# Reshaping a minibinder against a MarR family regulator

The target, a MarR family transcriptional regulator from Methanomicrobia: MNEKGPYHCPVEAALAVIGGKWKALIIWQLKGGTLRFTQLTERLPMVSPRMLTKQLRELEDDGVISRKIYPEVPPRVEYSLTALGTSVIPVLESLCAWGSEYLLHNGCPLPEKNCQGESST

The starting binder, a 90-residue miniprotein: MSVWDLLTLLYTLLEAGQGDSEDLDNLISLLEGYAEGDYSDPDGREAYENVKANLDKYKAFIAENFSSVSEEDRNEMYAIIEEAIARFEQ

The predicted pose of the binder on its target:
């Protein structure tokens, strides 16, 4: 769980919000629009439902995504980026660009999976 | 239907705030233990004992919250719960 302030630098706040194993991938999946919980599990099959739920709640608590519940049986739960969440996309692109240059500079191979979290297999 | 498919459906209920939270927690803990093959975790053991002792209640929970799915699909859910119980009894 990310620690919430006091922060010594705004970068700490950014990392508290978007850091972690799966949050960047989740934000990227939502770039194209609203997704159901079940669609997120299908797009991120390497993430257990327990972990996905935890990550989504943290992102919601931080104001990055919103949840909308439709009272069907069983219910439909949808997630969307907020305006704040949408503003994170360019930050993730910048991190990806920096990471790519770092890997090339150190002679490291680039990952098969891009910053968008898409599986090549 | 896999146990992971059933877990996904139960987490959908949790995310929606639908269903008794204690019943959901017990079903999830039981099924996660079963899915992971971890029968010694204290939370899973406690959930196992509760679900086994009150199996009719948990089947009614499934019937109520998944009434729109086919009876065949619900029977698969019951079978997964019963298999999880059987595995904890070993």
């Amino acid at each position: 769980m990310n620690e919430k302030g006091p922060y010594h630098c705004p970068v700490e706040a950014a990392l508290a919000v978007i850091g972690g194993k799966w949050k960047a991938l989740i934000i990227w999946q939502l770039k194209g629009g609203t997704l159901r919980f079940t669609q997120l599990t299908e797009r991120l099959p390497m993430v257990s439902p327990r972990m996905l739920t935890k990550q989504l709640r943290e992102l919601e608590d931080d104001g990055v995504i919103s949840r909308k519940i439709y009272p069907e049986v069983p219910p439909r739960v949808e997630y969307s980026l907020t305006a704040l969440g949408t503003s994170v996309i360019p930050v993730l692109e910048s991190l990806c660009a920096w990471g790519s240059e770092y890997l090339l500079h150190n002679g490291c191979p680039l990952p098969e999976k891009n910053c968008q979290g898409e599986s090549s297999t | 239907m896999s146990v992971w498919d059933l877990l996904t459906l139960l987490y959908t209920l949790l995310e929606a705030g639908q269903g008794d939270s204690e019943d959901l927690d017990n079903l999830i803990s039981l099924l996660e233990g079963y899915a992971e093959g971890d029968y010694s975790d204290p939370d899973g053991r406690e959930a196992y004992e509760n679900v086994k002792a009150n199996l009719d209640k948990y089947k009614a929970f499934i019937a109520e919250n998944f009434s729109s799915v086919s009876e065949e699909d619900r029977n698969e859910m019951y079978a997964i719960i019963e298999e999880a119980i059987a595995r904890f009894e070993q």

The site on the target spans a helical surface (F37, T38, T41, P49, R50, T53, R57), strands carrying R67, V77 and Y79, and loops including L44 to S48 and V73 to P75. The binder lays its first helix across it, with help from helix 2 and a later loop. Every structure and outcome here comes from computation, not experiment.

## Y11K, E15Y, E32N, F66Y

What happens if these four binder residues change together? Predicted affinity falls sharply, and no reliable pose emerges. In helix 1, Y11 had packed against the target's F37, P49, R50 and T53, while E15 formed salt bridges with its R57 and R67. Losing that ring and that charge could matter, though neither is tested alone.

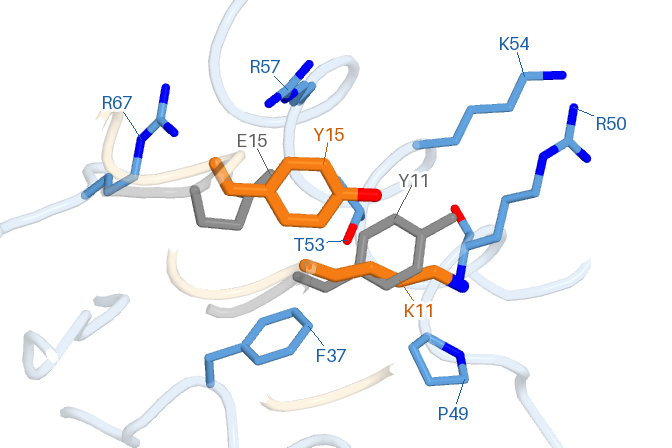
E15Y and Y11K, overlaid on the earlier pose near target F37, R50, R57 and R67, with old side chains gray, new ones orange and target residues blue. Only one of the repeated predictions is pictured each time, with dashes for its possible hydrogen bonds; the text counts only contacts that most of the models share.

## L13I, E32A

How does an isomer swap in helix 1 fare alongside alanine in helix 2? The modelled interaction gets much weaker. L13 had rested on the target's P75, and E32 on its R50. Isoleucine branches closer to the backbone and alanine has little reach, but without a dependable pose the cause stays open.

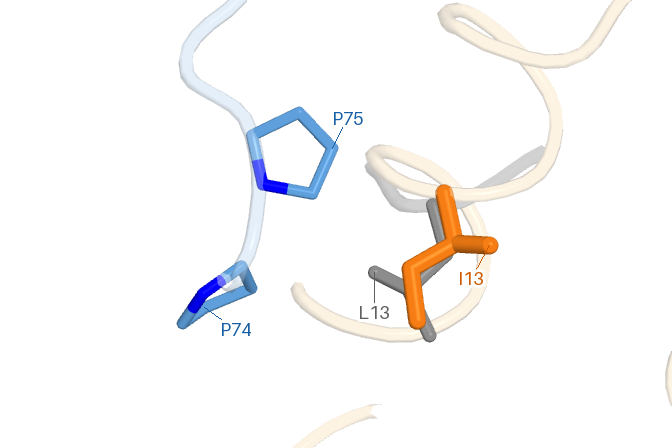
L13I beside target P74 and P75.

## Y11W, T12V, F66H, S68T

Can four changes to broadly similar side chains be accommodated? Predicted affinity drops steeply, and the binder's placement becomes uncertain. Tryptophan may be too large for Y11's place by the target's F37. In the binder's loop, the changes also alter F66, which packed on target P74, and S68, which hydrogen-bonded to the backbone of target V73.

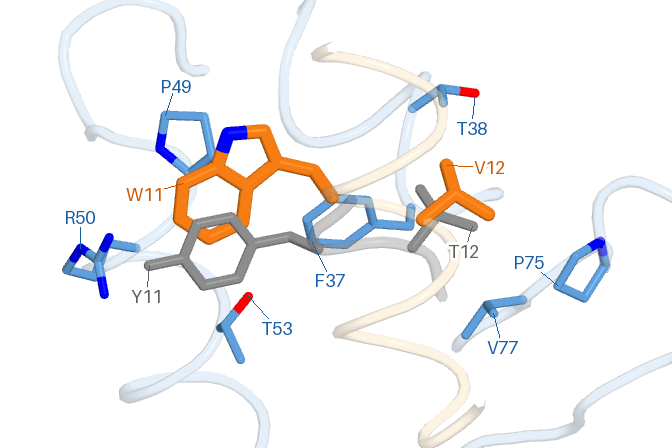
Y11W and T12V near target F37, P49, R50 and V77.

## T12S, E15L, A16E, F66M

What about three changes in helix 1 and methionine in the loop? The modelled interaction is far weaker, with no settled pose. Leucine cannot reproduce E15's salt bridges or its hydrogen bond to the target's Y79. Glutamate also brings bulk and charge to where A16 met target P75.

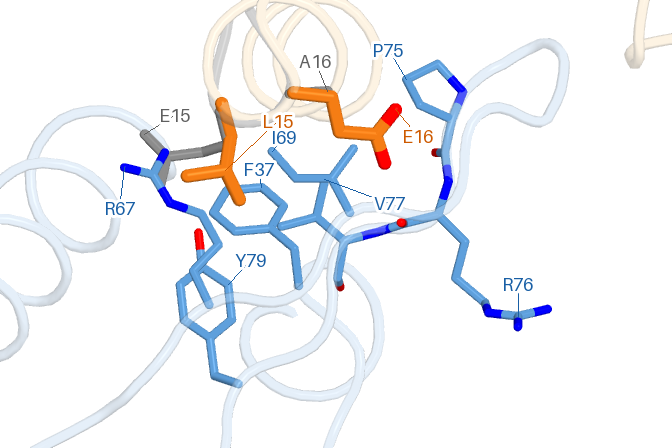
E15L and A16E, overlaid on the earlier pose near target R67, P75 and Y79.

## W4R, D5Q

What do arginine and glutamine do at the start of helix 1? Predicted affinity rises, and this variant becomes the running best. W4 had packed on the target's P49. R4 instead lies against P45 and hydrogen-bonds to the backbone of target T41, L44, P45 and V47, a natural role for a guanidinium group rich in hydrogen-bond donors. Position 5 makes no lasting contact before or after, so arginine is the likelier contributor, though it is not isolated.

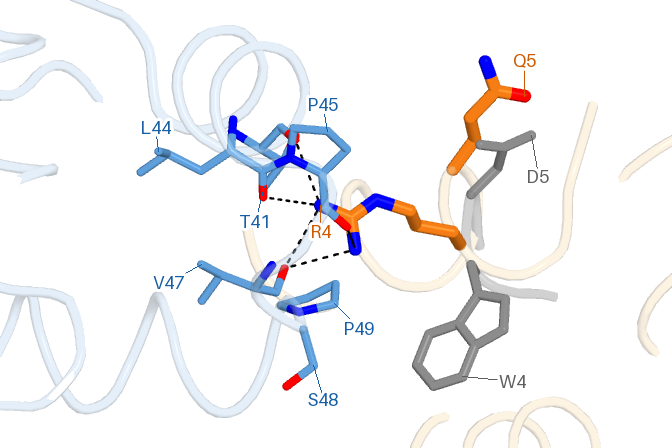
W4R and D5Q near target T41, L44, P45 and V47.

## R4K, E15D

Is it enough to keep both charges while changing the side chains? No: the modelled interaction weakens greatly. K4 holds none of arginine's backbone hydrogen bonds. The shorter D15 still hydrogen-bonds to the target's Y79 but loses the salt bridges to R57 and R67, and binder T8 comes away from target F37 and T41. Reach and geometry appear to matter beyond charge.

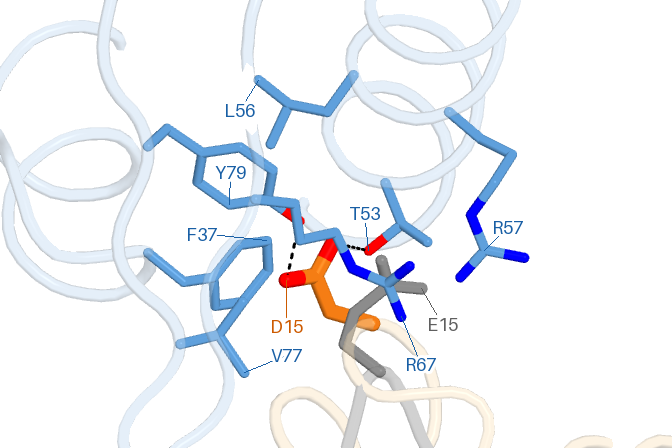
E15D among target T53, R57, R67 and Y79.

## Q18A, E32G

What follows from trimming a loop residue and a helix 2 residue? Predicted affinity falls. A18 only grazes the target's P75, where Q18 had packed. G32 gives up the salt bridge that E32 makes with target R50 in the running best, and glycine may also loosen the helix.

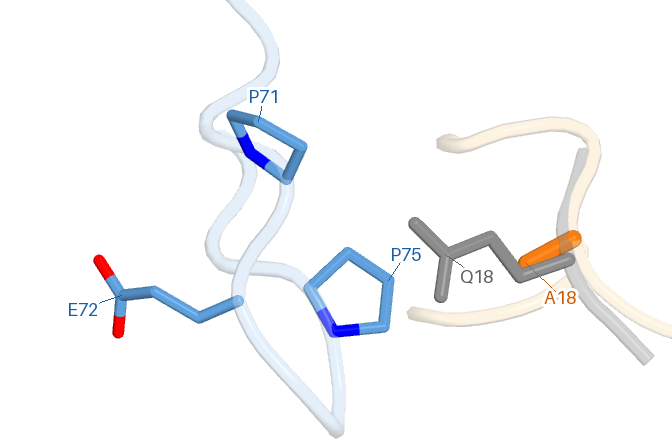
Q18A near target P71, E72 and P75.

## L13I, L14R, A16D, E32P

How do three changes in helix 1 combine with proline in helix 2? The modelled interaction gets much weaker, leaving no trustworthy pose. L13 and A16 had both touched the target's P75, and R14 puts a positive charge near its R57. Proline removes the salt bridge to target R50 and tends to break helices. Any of these could contribute.

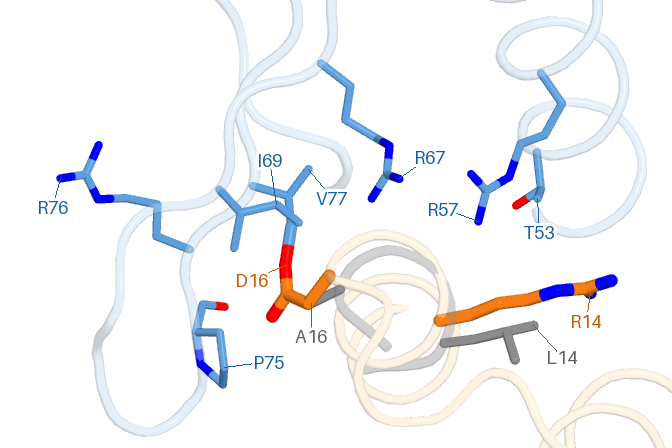
A16D and L14R near target R57, R67 and P75.

## Q18A, E32D, D73E

What if alanine at 18 comes with two exchanges of acidic residues? Predicted affinity rises, and all three changes join the running best. A18 packs on the target's P75, and D32 rests against its R50 without the salt bridge. E73, in helix 4, makes no steady contact. Binder R4 and L7 gain packing on target P49, suggesting a subtle reseating. Since Q18A also accompanied E32G, the difference between those variants lies at 32, 73 or both.

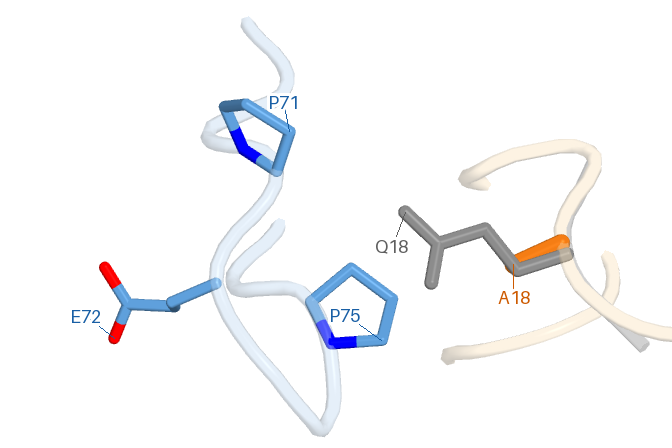
Q18A beside target P71, E72 and P75.

## E15R, E36D, S68N

How does a charge reversal fare with two milder changes? Predicted affinity plunges, and no pose is convincing. R15 would face the target's R57 and R67, plausibly turning attraction into repulsion. E36 had only brushed target R50, while S68N replaces the hydroxyl-bearing residue bonded to target V73.

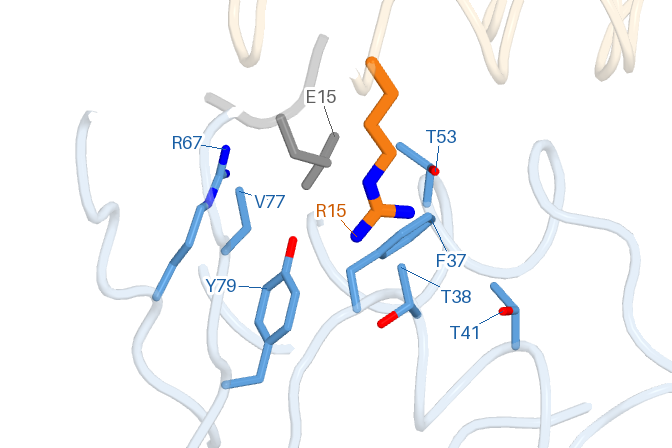
E15R, overlaid on the earlier pose near target F37, R67 and Y79.

## E15I, A16F

Would two hydrophobic residues suit the end of helix 1? The modelled interaction is far weaker, without a reliable pose. Isoleucine offers the target's arginines and Y79 no polar partner, and phenylalanine may crowd its P75, where alanine had fitted.

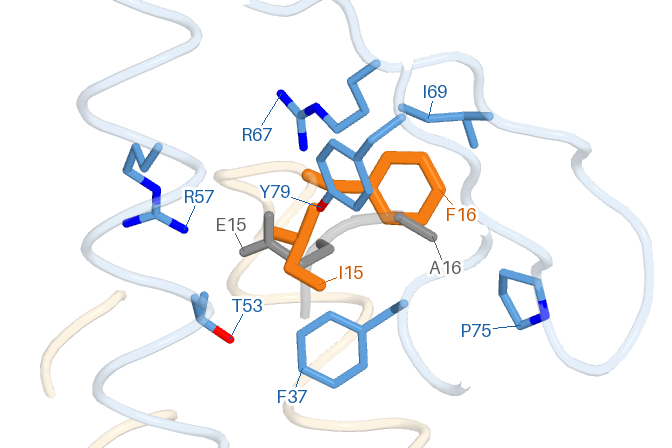
E15I and A16F near target R57, R67, P75 and Y79.

## L9Y, L14K, I28L, V69F

What comes of three helix changes and a larger loop residue? The modelled interaction gets stronger, and all four are carried forward. V69 had no steady contact, but F69 packs on the target's P74 alongside binder F66; aromatic rings often sit well against proline. Binder E15 also regains packing on target F37. Y9, K14 and L28 make no lasting target contact, so F69 is the most visible explanation, though an unproven one.

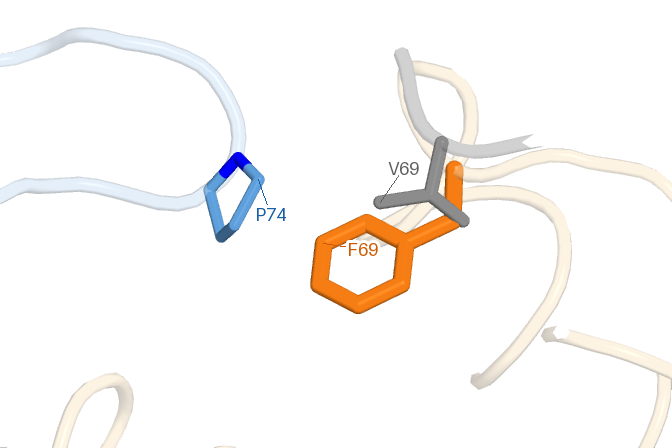
V69F beside target P74.

## T12Y, A16K, N65A

What about enlarging two helix 1 residues while shrinking one in helix 3? Predicted affinity falls a long way, and the pose becomes uncertain. T12 had packed on the target's V77 and A16 on its P75, spaces that may not admit larger residues. N65 had only skimmed target V73 and P74.

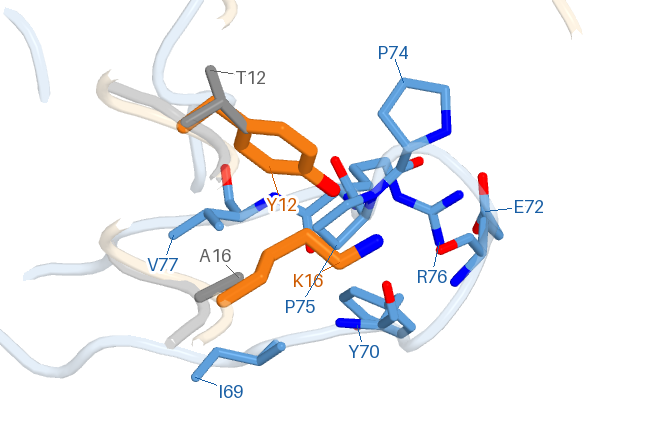
T12Y and A16K, overlaid on the earlier pose near target P74, P75 and V77.

## D32W, N65H

How do aromatic rings fare in helices 2 and 3? The modelled interaction weakens greatly. W32 spreads beyond the target's R50 onto S48 and P49, while binder R4 and L7 lose their packing on P49. H65 stays as marginal as N65. Tryptophan's new contacts may come at the cost of more useful ones.

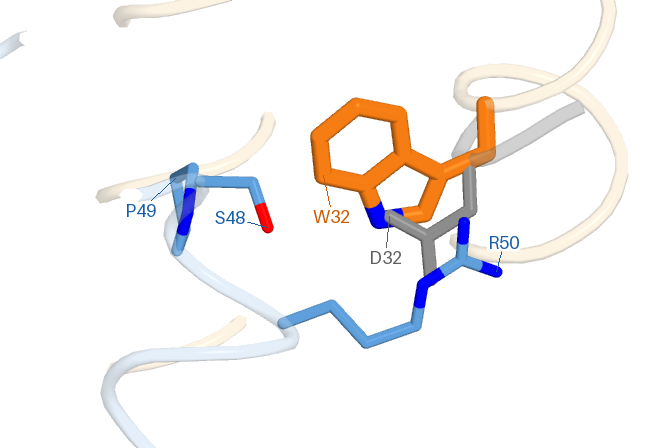
D32W against target S48, P49 and R50.

## R4Y, Y11V, A18E, S67L

What happens when two helix 1 residues and two loop residues change? Predicted affinity drops sharply, with no credible pose. Tyrosine cannot reproduce R4's network of backbone hydrogen bonds, and valine covers far less surface than Y11. Changes beside the target's P75 and V73 further blur the cause.

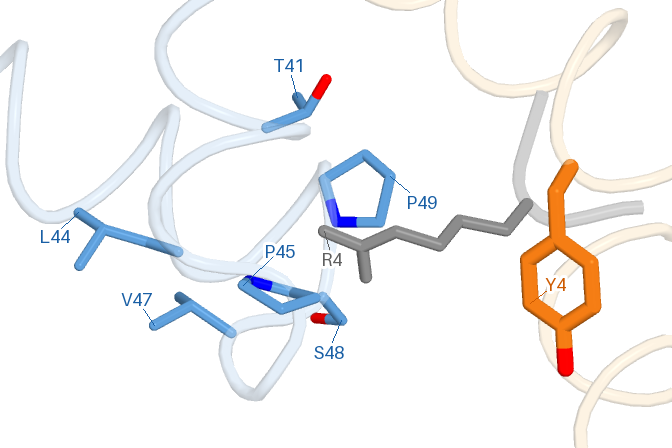
R4Y near target T41, L44, P45 and V47.

## R4W, T12I, A18M, D32E

What if 4 and 32 revert while 12 and 18 become more hydrophobic? Predicted affinity falls. E32 recovers its salt bridge with the target's R50, but W4 retains only packing on P49. I12 shifts from target V77 to F37, M18 leaves P75, and binder L7 and T8 lose contacts. The restored bridge evidently does not offset the rest.

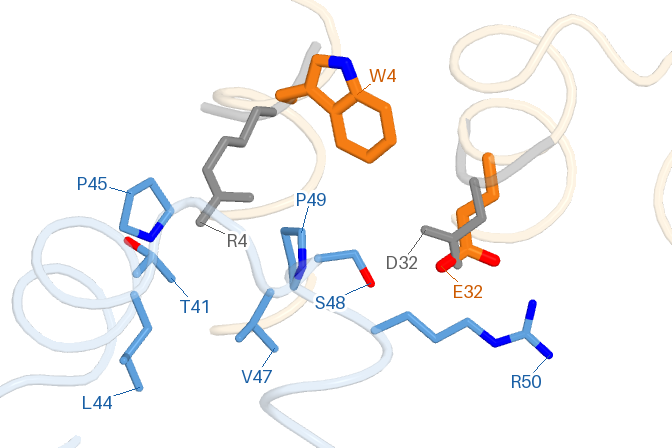
R4W and D32E near target T41, P45, P49 and R50.

## L7E, Y11L, E15D

How does helix 1 take three changes along its binding face? The modelled interaction gets much weaker, and no dependable pose remains. E7 puts charge where leucine met the target's P49, L11 lacks tyrosine's ring, and D15 again shortens the reach toward target R57 and R67.

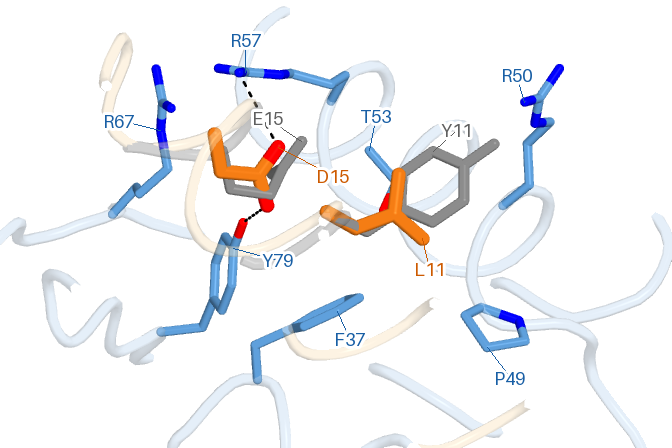
E15D and Y11L near target F37, R50, R57 and R67.

## The final design

The overall best carries W4R, D5Q, L9Y, L14K, Q18A, I28L, E32D, V69F and D73E. Its predicted affinity is far above the start's, and its interface is modelled with confidence.

Its sequence: MSVRQLLTYLYTLKEAGAGDSEDLDNLLSLLDGYAEGDYSDPDGREAYENVKANLDKYKAFIAENFSSFSEEERNEMYAIIEEAIARFEQ

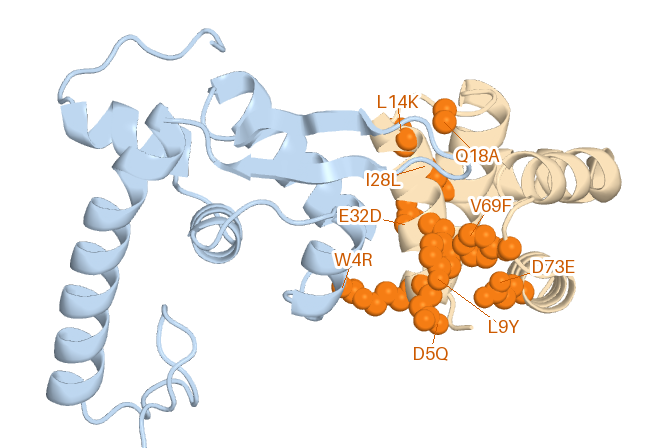
The final complex, with the target pale blue, the binder pale orange and side chains that differ from the start as orange spheres.

## What this target wants

The predictions favor an interface carried by helix 1: arginine at binder position 4 for the target's backbone around T41 to V47, tyrosine at 11 against F37 and P49, and glutamate at 15 for R57, R67 and Y79. Around these, they favor leucine at 7 and 13, threonine at 8 and 12, and alanine at 16, with alanine at 18 tolerated. Aspartate at 32 suits target R50, while F66, F69 and S68 hold the target's V73 and P74.

They disfavor replacing R4, Y11 or E15, even conservatively, adding bulk at 12 or 16, and putting glycine, proline or tryptophan at 32. Because changes always came in groups, these preferences are inferences from combinations.